Reshaping a minibinder for a Bacteroidota ribosomal-protein-alanine N-acetyltransferase

An arginine sits on the edge of a β-strand in this target, a ribosomal-protein-alanine N-acetyltransferase from Bacteroidota, offering a partner both backbone hydrogen bonds and a long, charged side chain. Nearby lie a leucine-rich N-terminal segment and a largely hydrophobic helix. All structures and outcomes here come from computation, and none reflects a measured affinity.

Target sequence: MNALPESLLPLAFPELRTERLLLRRFQPSDLENVFRGLSHPDVINYYGVNYTSLEDTQTQLDWFWENERRQTGIWWAVCSADNQLFYGAGGLSSISLAHKKAEIGFWLLPEYWGQGIMPEAMPLIFGYAFGPLGLHRIEGLVETENEICKKAVRKLHFTHEGTMVDCEIKNGRYISLDIFAKLNDAR

Starting binder, 92 residues: MTIEEAARILRERFSDIFRRAARLFRERHGRDDPHAVSQLLYAIDRGDGIEFQLQFWFFVIDDGDITEFYEYYLTVRVRDDDVEIEDFRELR

Here is the predicted structure of the unmutated complex.
Amino acid sequence: MNALPESLLPLAFPELRTERLLLRRFQPSDLENVFRGLSHPDVINYYGVNYTSLEDTQTQLDWFWENERRQTGIWWAVCSADNQLFYGAGGLSSISLAHKKAEIGFWLLPEYWGQGIMPEAMPLIFGYAFGPLGLHRIEGLVETENEICKKAVRKLHFTHEGTMVDCEIKNGRYISLDIFAKLNDAR
Amino acid sequence: MTIEEAARILRERFSDIFRRAARLFRERHGRDDPHAVSQLLYAIDRGDGIEFQLQFWFFVIDDGDITEFYEYYLTVRVRDDDVEIEDFRELR
Repeated sequence: MNALPESLLPLAFPELRTERLLLRRFQPSDLENVFRGLSHPDVINYYGVNYTSLEDTQTQLDWFWENERRQTGIWWAVCSADNQLFYGAGGLSSISLAHKKAEIGFWLLPEYWGQGIMPEAMPLIFGYAFGPLGLHRIEGLVETENEICKKAVRKLHFTHEGTMVDCEIKNGRYISLDIFAKLNDAR
Repeated sequence: MTIEEAARILRERFSDIFRRAARLFRERHGRDDPHAVSQLLYAIDRGDGIEFQLQFWFFVIDDGDITEFYEYYLTVRVRDDDVEIEDFRELR
């Protein structure tokens, strides 16, 4: 059933849509926009990776495609419905079908903050995770000092479950992560 | 026409296909602004056109929470430059 000609594989990737958004597979042409986001001081302040050159940013695209190939994650380019504007990225990583859970990540280019894109796009990713993937639990790990992200995930009805104190080293300093989770309680 | 030619046409017109599928969903369920996942399952050369079957999951989202799921199959036939929805069937 899933043996499609190579020309059809882009359509076989699950695309997520609302009236104004398209979440699609990353393409090589997204490299510059990914670099803009993951080199921007306001984006990378609390994000787990950053890049200092366009060339090194290829590692991010390779990571998206490798996770897709291994079925350990799936990430989308968050775009306007007509695919003319690139807003950011969102996706699932550390997918465990055995435990029916995954971790979620999301970022937007700062010029698109405050336009309701995140609260519209994130539920599409929840829908994919809880529907087609059959997951039960989505986890968000948020640096304790990232109050903007914590406010956003609370508005999306994530529950705070605890704090992992000094659980990572980032730029030579210990950081703590708050654990947020959203459970599949759809009827 | 070849499956590859038909796929190109389907991709070019997919936003319209989505809007038509969303409209059919709204008409059946009375729910506005459904969110959807779409994924191509297969393509078949039928002689007089290429048939594509897509899976659509529609979600109803209320205040950030998903309250309803609907699983649909959409059958689209591409003939020359025409794209027709031939079937829109709920799995359940």

The arginine is the target's R17. The binder's first strand pairs with the target backbone at L11, E15 and R17, with its first helix alongside, while its second and third strands cover the target helix around G127. Each variant is made from the best design so far and compared with it, and its substitutions carry forward only if it takes that design's place.

The first variant combines F14Y and L40I. Binder F14 rests against target R17, while binder L40 touches target L4, L8 and L11 and forms a backbone hydrogen bond with L11. The predicted effect is negative. Y14 still meets R17, but I40 loses L8 and the backbone bond, and the salt bridge from binder R26 to target E19 disappears. Weaker strand pairing may contribute, though neither substitution is tested alone.

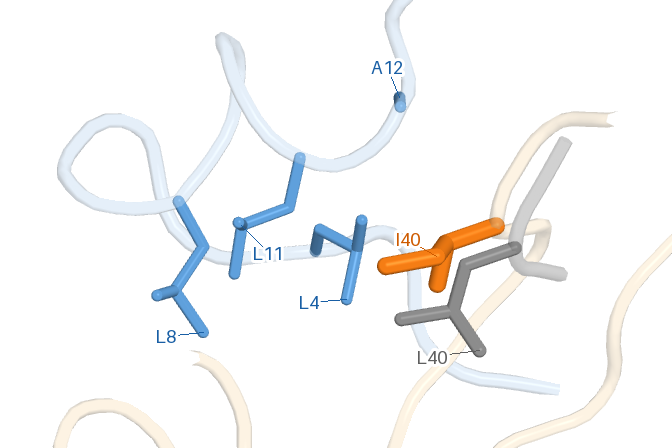
L40I beside target L4, L8, L11 and A12, with the old side chain gray, the new one orange and target residues blue. Only one of the repeated predictions is pictured each time, with dashes for its possible hydrogen bonds; some don't hold up in repeat predictions, and the text doesn't count them.

Next come E4D, L40Y and T67S. Binder E4 lies against target S7, L40 sits among the target's N-terminal leucines, and T67 only grazes target R187. The predicted effect is strongly negative. No reliable placement of the binder emerges, so there are no new contacts to read. Tyrosine may be too bulky for the leucine cluster, but that is a guess.

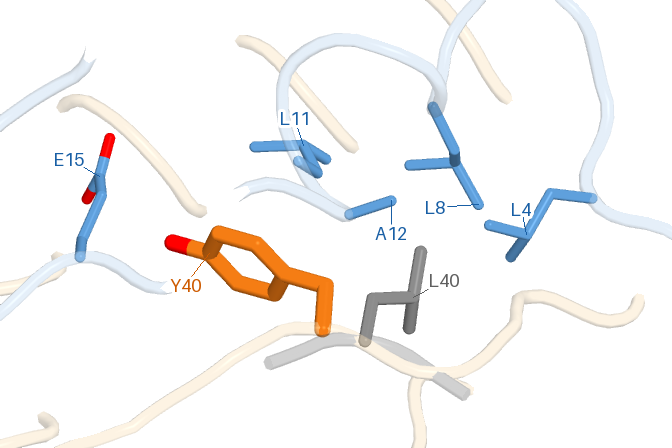
L40Y with target L4, L8, L11, A12 and E15.

F14R alone replaces the binder ring that leans on target R17. Here the predicted effect is positive, and R14 is kept. The arginine forms a salt bridge with target E15 and hydrogen bonds to the backbone of target L11 and F13. A long, cationic side chain probably makes better use of these polar groups than phenylalanine can.

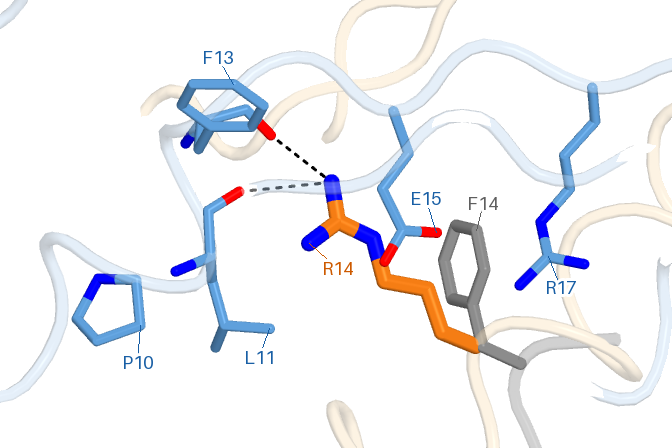
F14R among target P10, L11, F13, E15 and R17.

S15D, H35Y and W57T are made together. Binder S15 brushes target R17, H35 lies on target T18 and L124, and W57 covers target P132. The result is a large negative predicted effect. The binder shifts, D15 and T57 find no stable partner, and Y35 only skims target T18 and E120. Removing the broad tryptophan surface is one plausible cause.

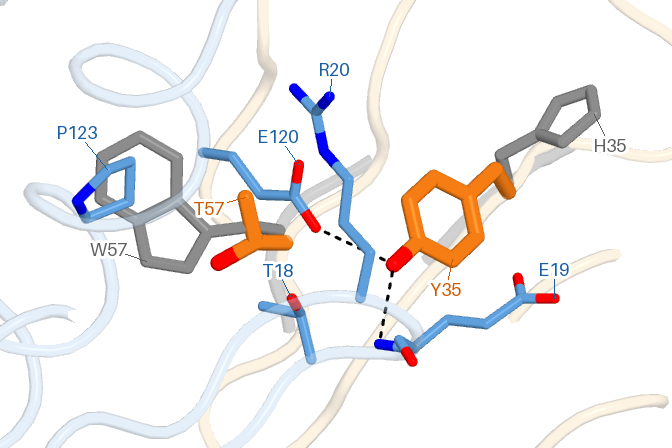
H35Y and W57T, with the earlier binder superimposed on the variant, near target T18, E19, R20, E120 and P123.

Another variant brings A7G, R14S and Q39T. Binder A7 scarcely reaches target L8 and L11, R14 holds target E15 and the nearby backbone, and Q39 rests on target A12 and P14. The predicted effect is positive, and all three substitutions carry forward. G7 remains peripheral, T39 hydrogen bonds to the backbone of target A12, and S14 bonds to target R17. Binder S15 now also bonds to R17 and to the backbone of target A81. This network may outweigh the lost salt bridge.

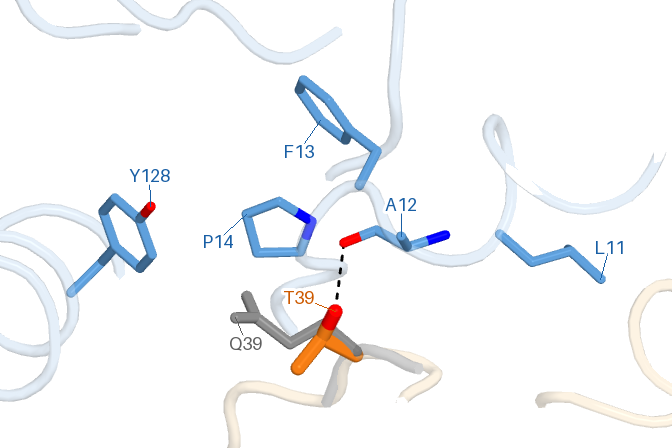
Q39T next to target L11, A12, F13, P14 and Y128.

D33E, F59L and I66D follow. Binder D33 sits near the like charge of target E19, F59 lies over target G127, and I66 touches target F126 and G127. The predicted effect is sharply negative. L59 reaches target L124 as well as G127, but E33 and D66 make no lasting contact, and binder D65 loses its hydrogen bond to target H157. A carboxylate is probably a poor replacement for isoleucine on this nonpolar surface.

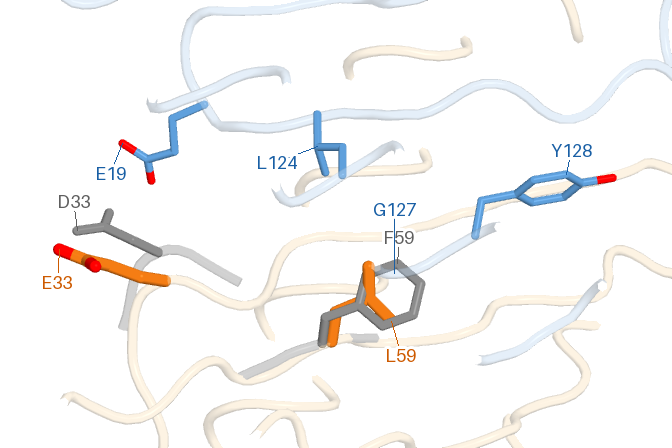
F59L and D33E with target E19, L124, G127 and Y128.

V37N and L40V both alter the binder's first strand, where V37 touches target L16 and Y128 and L40 meets the leucine cluster. This pair has a negative predicted effect. N37 loses Y128, and V40 loses target L8 while keeping its backbone bond. Asparagine may be too polar for the spot that valine filled.

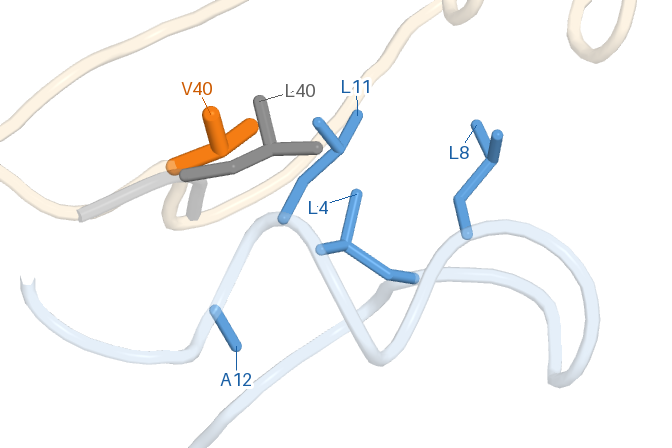
L40V facing target L4, L8, L11 and A12.

In the variant with L10F, L40A and I44V, the outgoing binder L10 grazes target L11, L40 contacts the leucine cluster, and I44 has no regular partner. The predicted effect is neutral, so the best design so far stands. F10 settles on L11, A40 retains target L4, L11 and the backbone bond, and V44 stays clear. Binder F52 picks up target L8, while binder F69 loses target G127 and F130. The gains and losses may cancel.

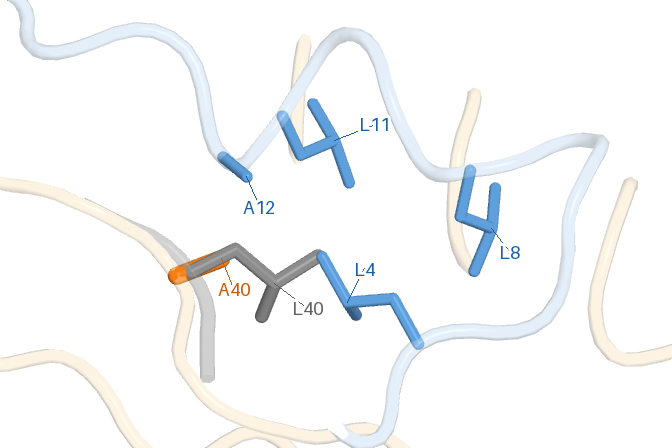
L40A with target L4, L8, L11 and A12.

S14E, P34T and G64D arrive together. Binder S14 hydrogen bonds to target R17, P34 lightly touches R17 and target T18, and G64 skims target P123, F126, L156 and K182. Their predicted effect is negative by a wide margin. E14 forms a salt bridge with R17 but also approaches the like charge of target E15. T34 makes no stable contact, and D64 lies against the nonpolar P123 and L156. Binder S15 loses its hydrogen bonds and binder F18 leaves R17, so the new salt bridge may come at the expense of its surroundings.

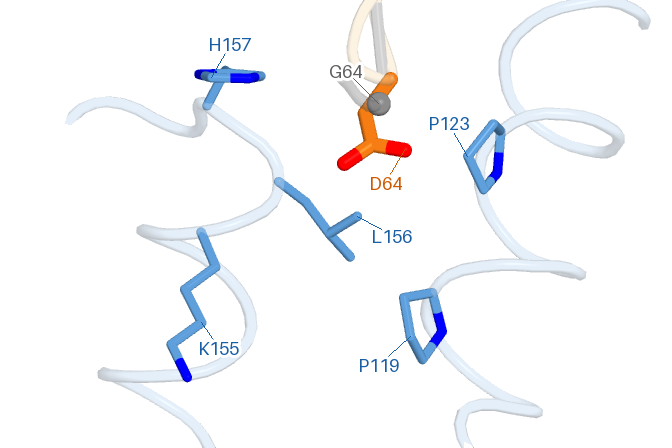
G64D near target P119, P123, K155, L156 and H157.

L40V is now made alone, shortening the binder side chain that touches target L4, L8 and L11. The predicted effect is negligible, and it is not adopted. V40 gives up L8 but keeps the rest, including the backbone bond. This points to V37N as the likelier liability in the earlier pair.

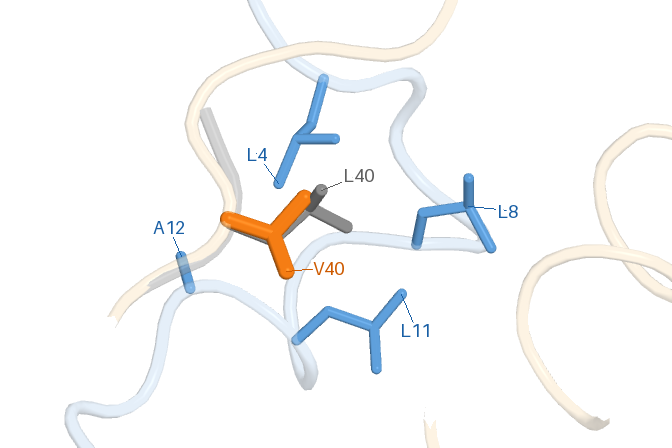
The single substitution L40V beside target L4, L8, L11 and A12.

T67V changes a third-strand binder residue with no consistent target contact. The prediction is essentially unchanged, and T67 stays. Valine also makes no stable contact, which probably explains the indifference.

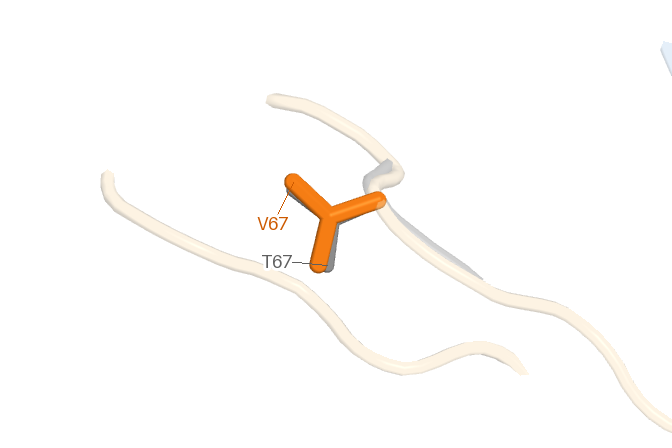
T67V, with no target residue close enough to be drawn.

S14R puts arginine back in place of the binder serine that bonds to target R17. The predicted effect is negative. R14 regains the salt bridge with target E15 and a bond to the backbone of target L11, but the serine's bond is gone, as is the one from binder S15 to target A81. Arginine improves on the original phenylalanine, yet in this background serine seems to suit the local network better.

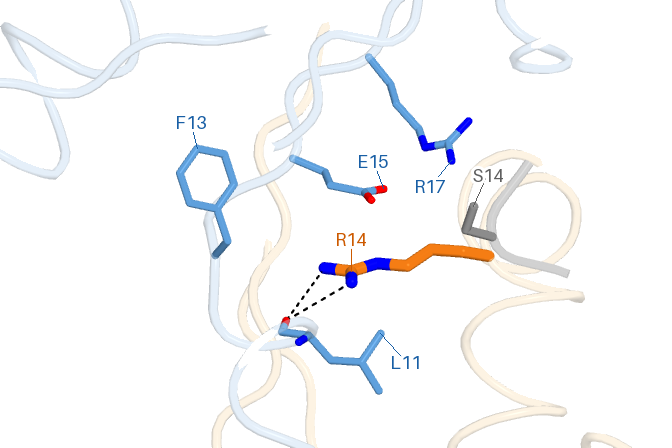
S14R among target L11, F13, E15 and R17.

S15L is paired with G64H. Binder S15 hydrogen bonds to target R17 and A81, and G64 makes only glancing contact around target P123 and L156. A positive predicted effect makes this the best design so far. L15 lies against R17 and A81, and H64 against target P119 and L156. Binder R19 gains a salt bridge with target E19, and binder D33 no longer crowds that charge. Added packing and better electrostatics may both help, and the credit cannot be divided.

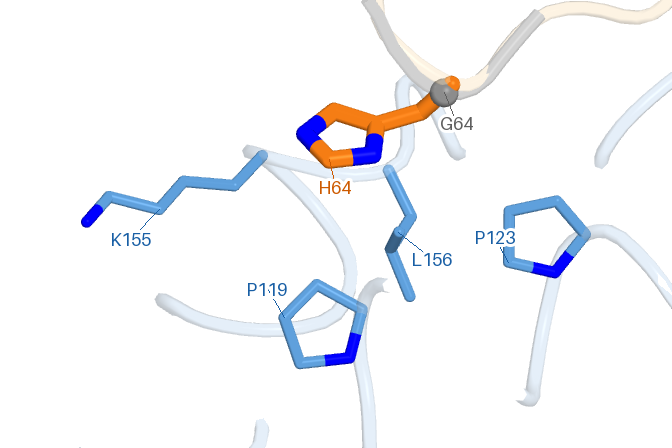
G64H beside target P119, P123, K155 and L156.

R11S trims a binder arginine that rests on target L11. There is no appreciable predicted effect, and R11 is retained. Serine hardly reaches the leucine, suggesting that this contact contributes little.

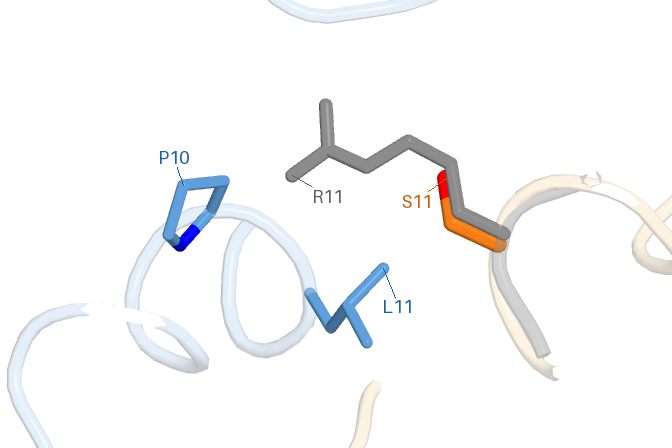
R11S next to target P10 and L11.

S38T and I66Y come next. Binder S38 pairs through its backbone with target E15, and I66 lies on target F126 and G127. For this combination the predicted effect is negative. T38 preserves the pairing. Y66 keeps G127 but trades F126 for target F130 and A186, both of which binder F69 loses. The larger ring may simply be displacing a neighbor.

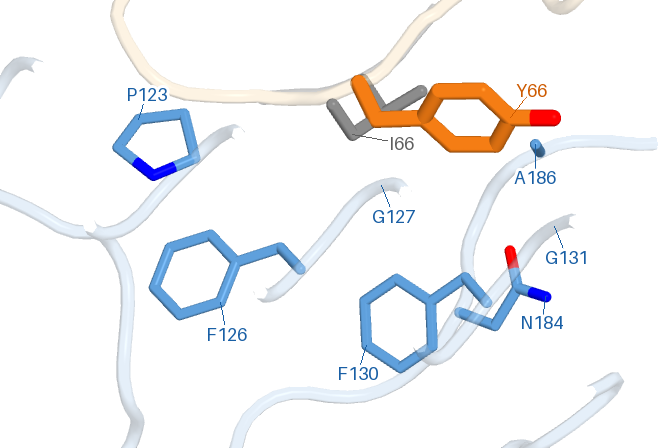
I66Y with target P123, F126, G127, F130, G131, N184 and A186.

L40V, I44E and F59L are combined. Binder L40 touches the leucine cluster, I44 has no regular target partner, and F59 covers target G127 and P132. The predicted effect is positive, and all three are kept. V40 again lets go of target L8, E44 finds no stable contact, and L59 exchanges P132 for target L124. Since L40V alone is neutral, leucine's fit at 59 is a plausible source of the gain, though I44E could also matter. F59L also appears in a strongly negative variant, where its companions may mask any benefit.

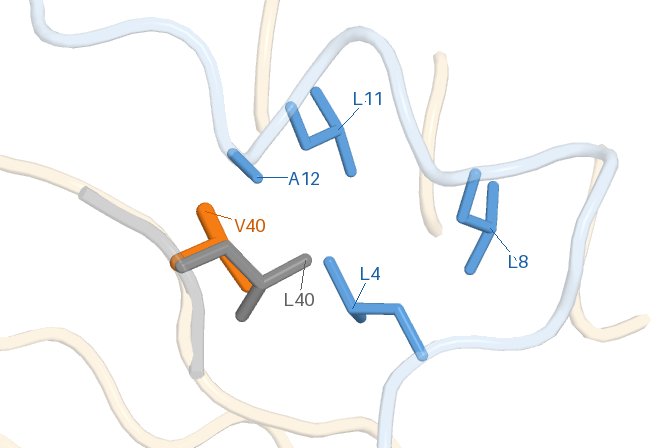
L40V in this combination, with target L4, L8, L11 and A12.

H35Y by itself enlarges the binder ring that lies on target T18 and L124. The predicted effect is about nil, and H35 remains. Y35 adds target E120 and P123, but binder I61 loses P123, and binder D63 and D65 give up interactions with target H157. This apparently even trade suggests that H35Y alone does not explain the earlier large drop with S15D and W57T.

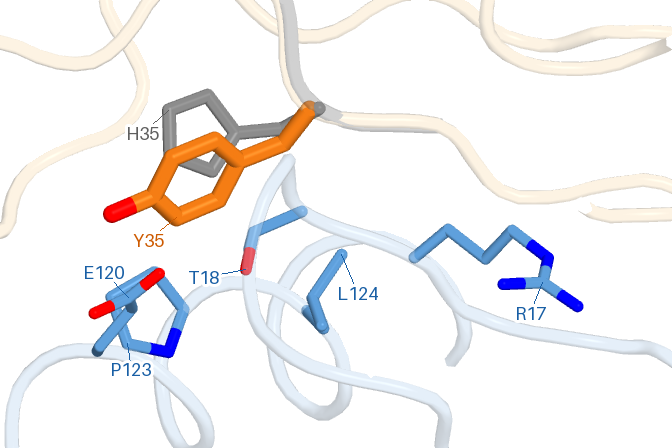
H35Y among target R17, T18, E120, P123 and L124.

A36E, V37S and F69V are tested together. Binder A36 pairs with the backbone of target R17, V37 touches target L16 and Y128, and F69 spans target G127, F130 and G131. The predicted effect comes out negative. E36 keeps the pairing and leans on R17, but S37 only grazes its surroundings, V69 has no stable contact, and binder I66 loses G127. Reduced hydrophobic coverage is the likely reason.

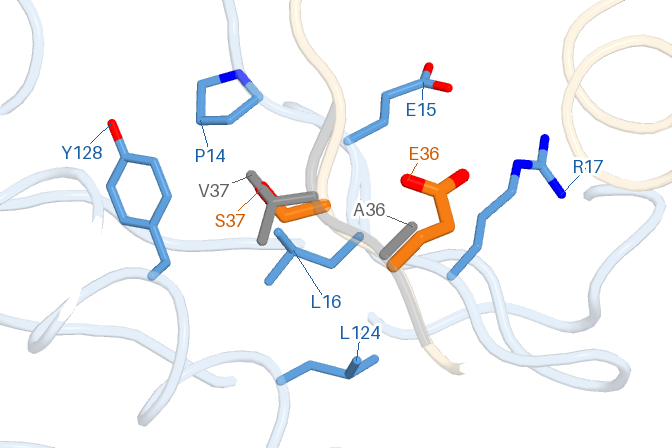
V37S and A36E with target P14, E15, L16, R17, L124 and Y128.

The best design overall carries A7G, F14S, S15L, Q39T, L40V, I44E, F59L and G64H. Its modelled interface is confident, and it is predicted to be far better than the start.

Final binder: MTIEEAGRILRERSLDIFRRAARLFRERHGRDDPHAVSTVLYAEDRGDGIEFQLQFWFLVIDDHDITEFYEYYLTVRVRDDDVEIEDFRELR

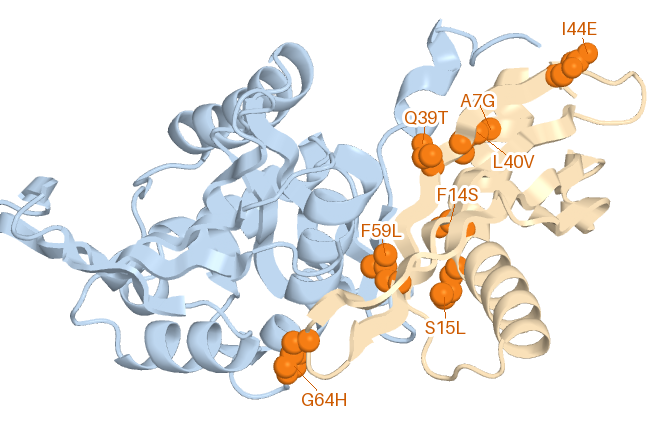
The whole final complex, with the target pale blue, the binder pale orange and side chains that differ from the start as orange spheres.

The predictions favor a binder whose strand, at positions 36 to 40, stays paired with the target backbone from L11 to R17. Along that strand they favor valine at 37 against target L16 and Y128, and a modest aliphatic residue such as valine or leucine at 40. Around target R17, the preferred binder has a small hydrogen-bonding serine at 14 and leucine at 15, with R19 balancing target E19.

Over the target helix from P119 to P132, the favored surface is mostly nonpolar, made of binder W57, L59, I61, I66 and F69. H64 fills its edge, and binder D63 and D65 hold target H157, with D65 also reaching target K182. Binder positions 11 and 67 appear tolerant.

The things to avoid are inferred mostly from combined substitutions: polar residues at binder position 37, acids at 14, 64 or 66, tyrosine at 40 or 66, and smaller side chains at 57 or 69. A new contact is expected to help only if the neighboring residues do not lose more than it adds.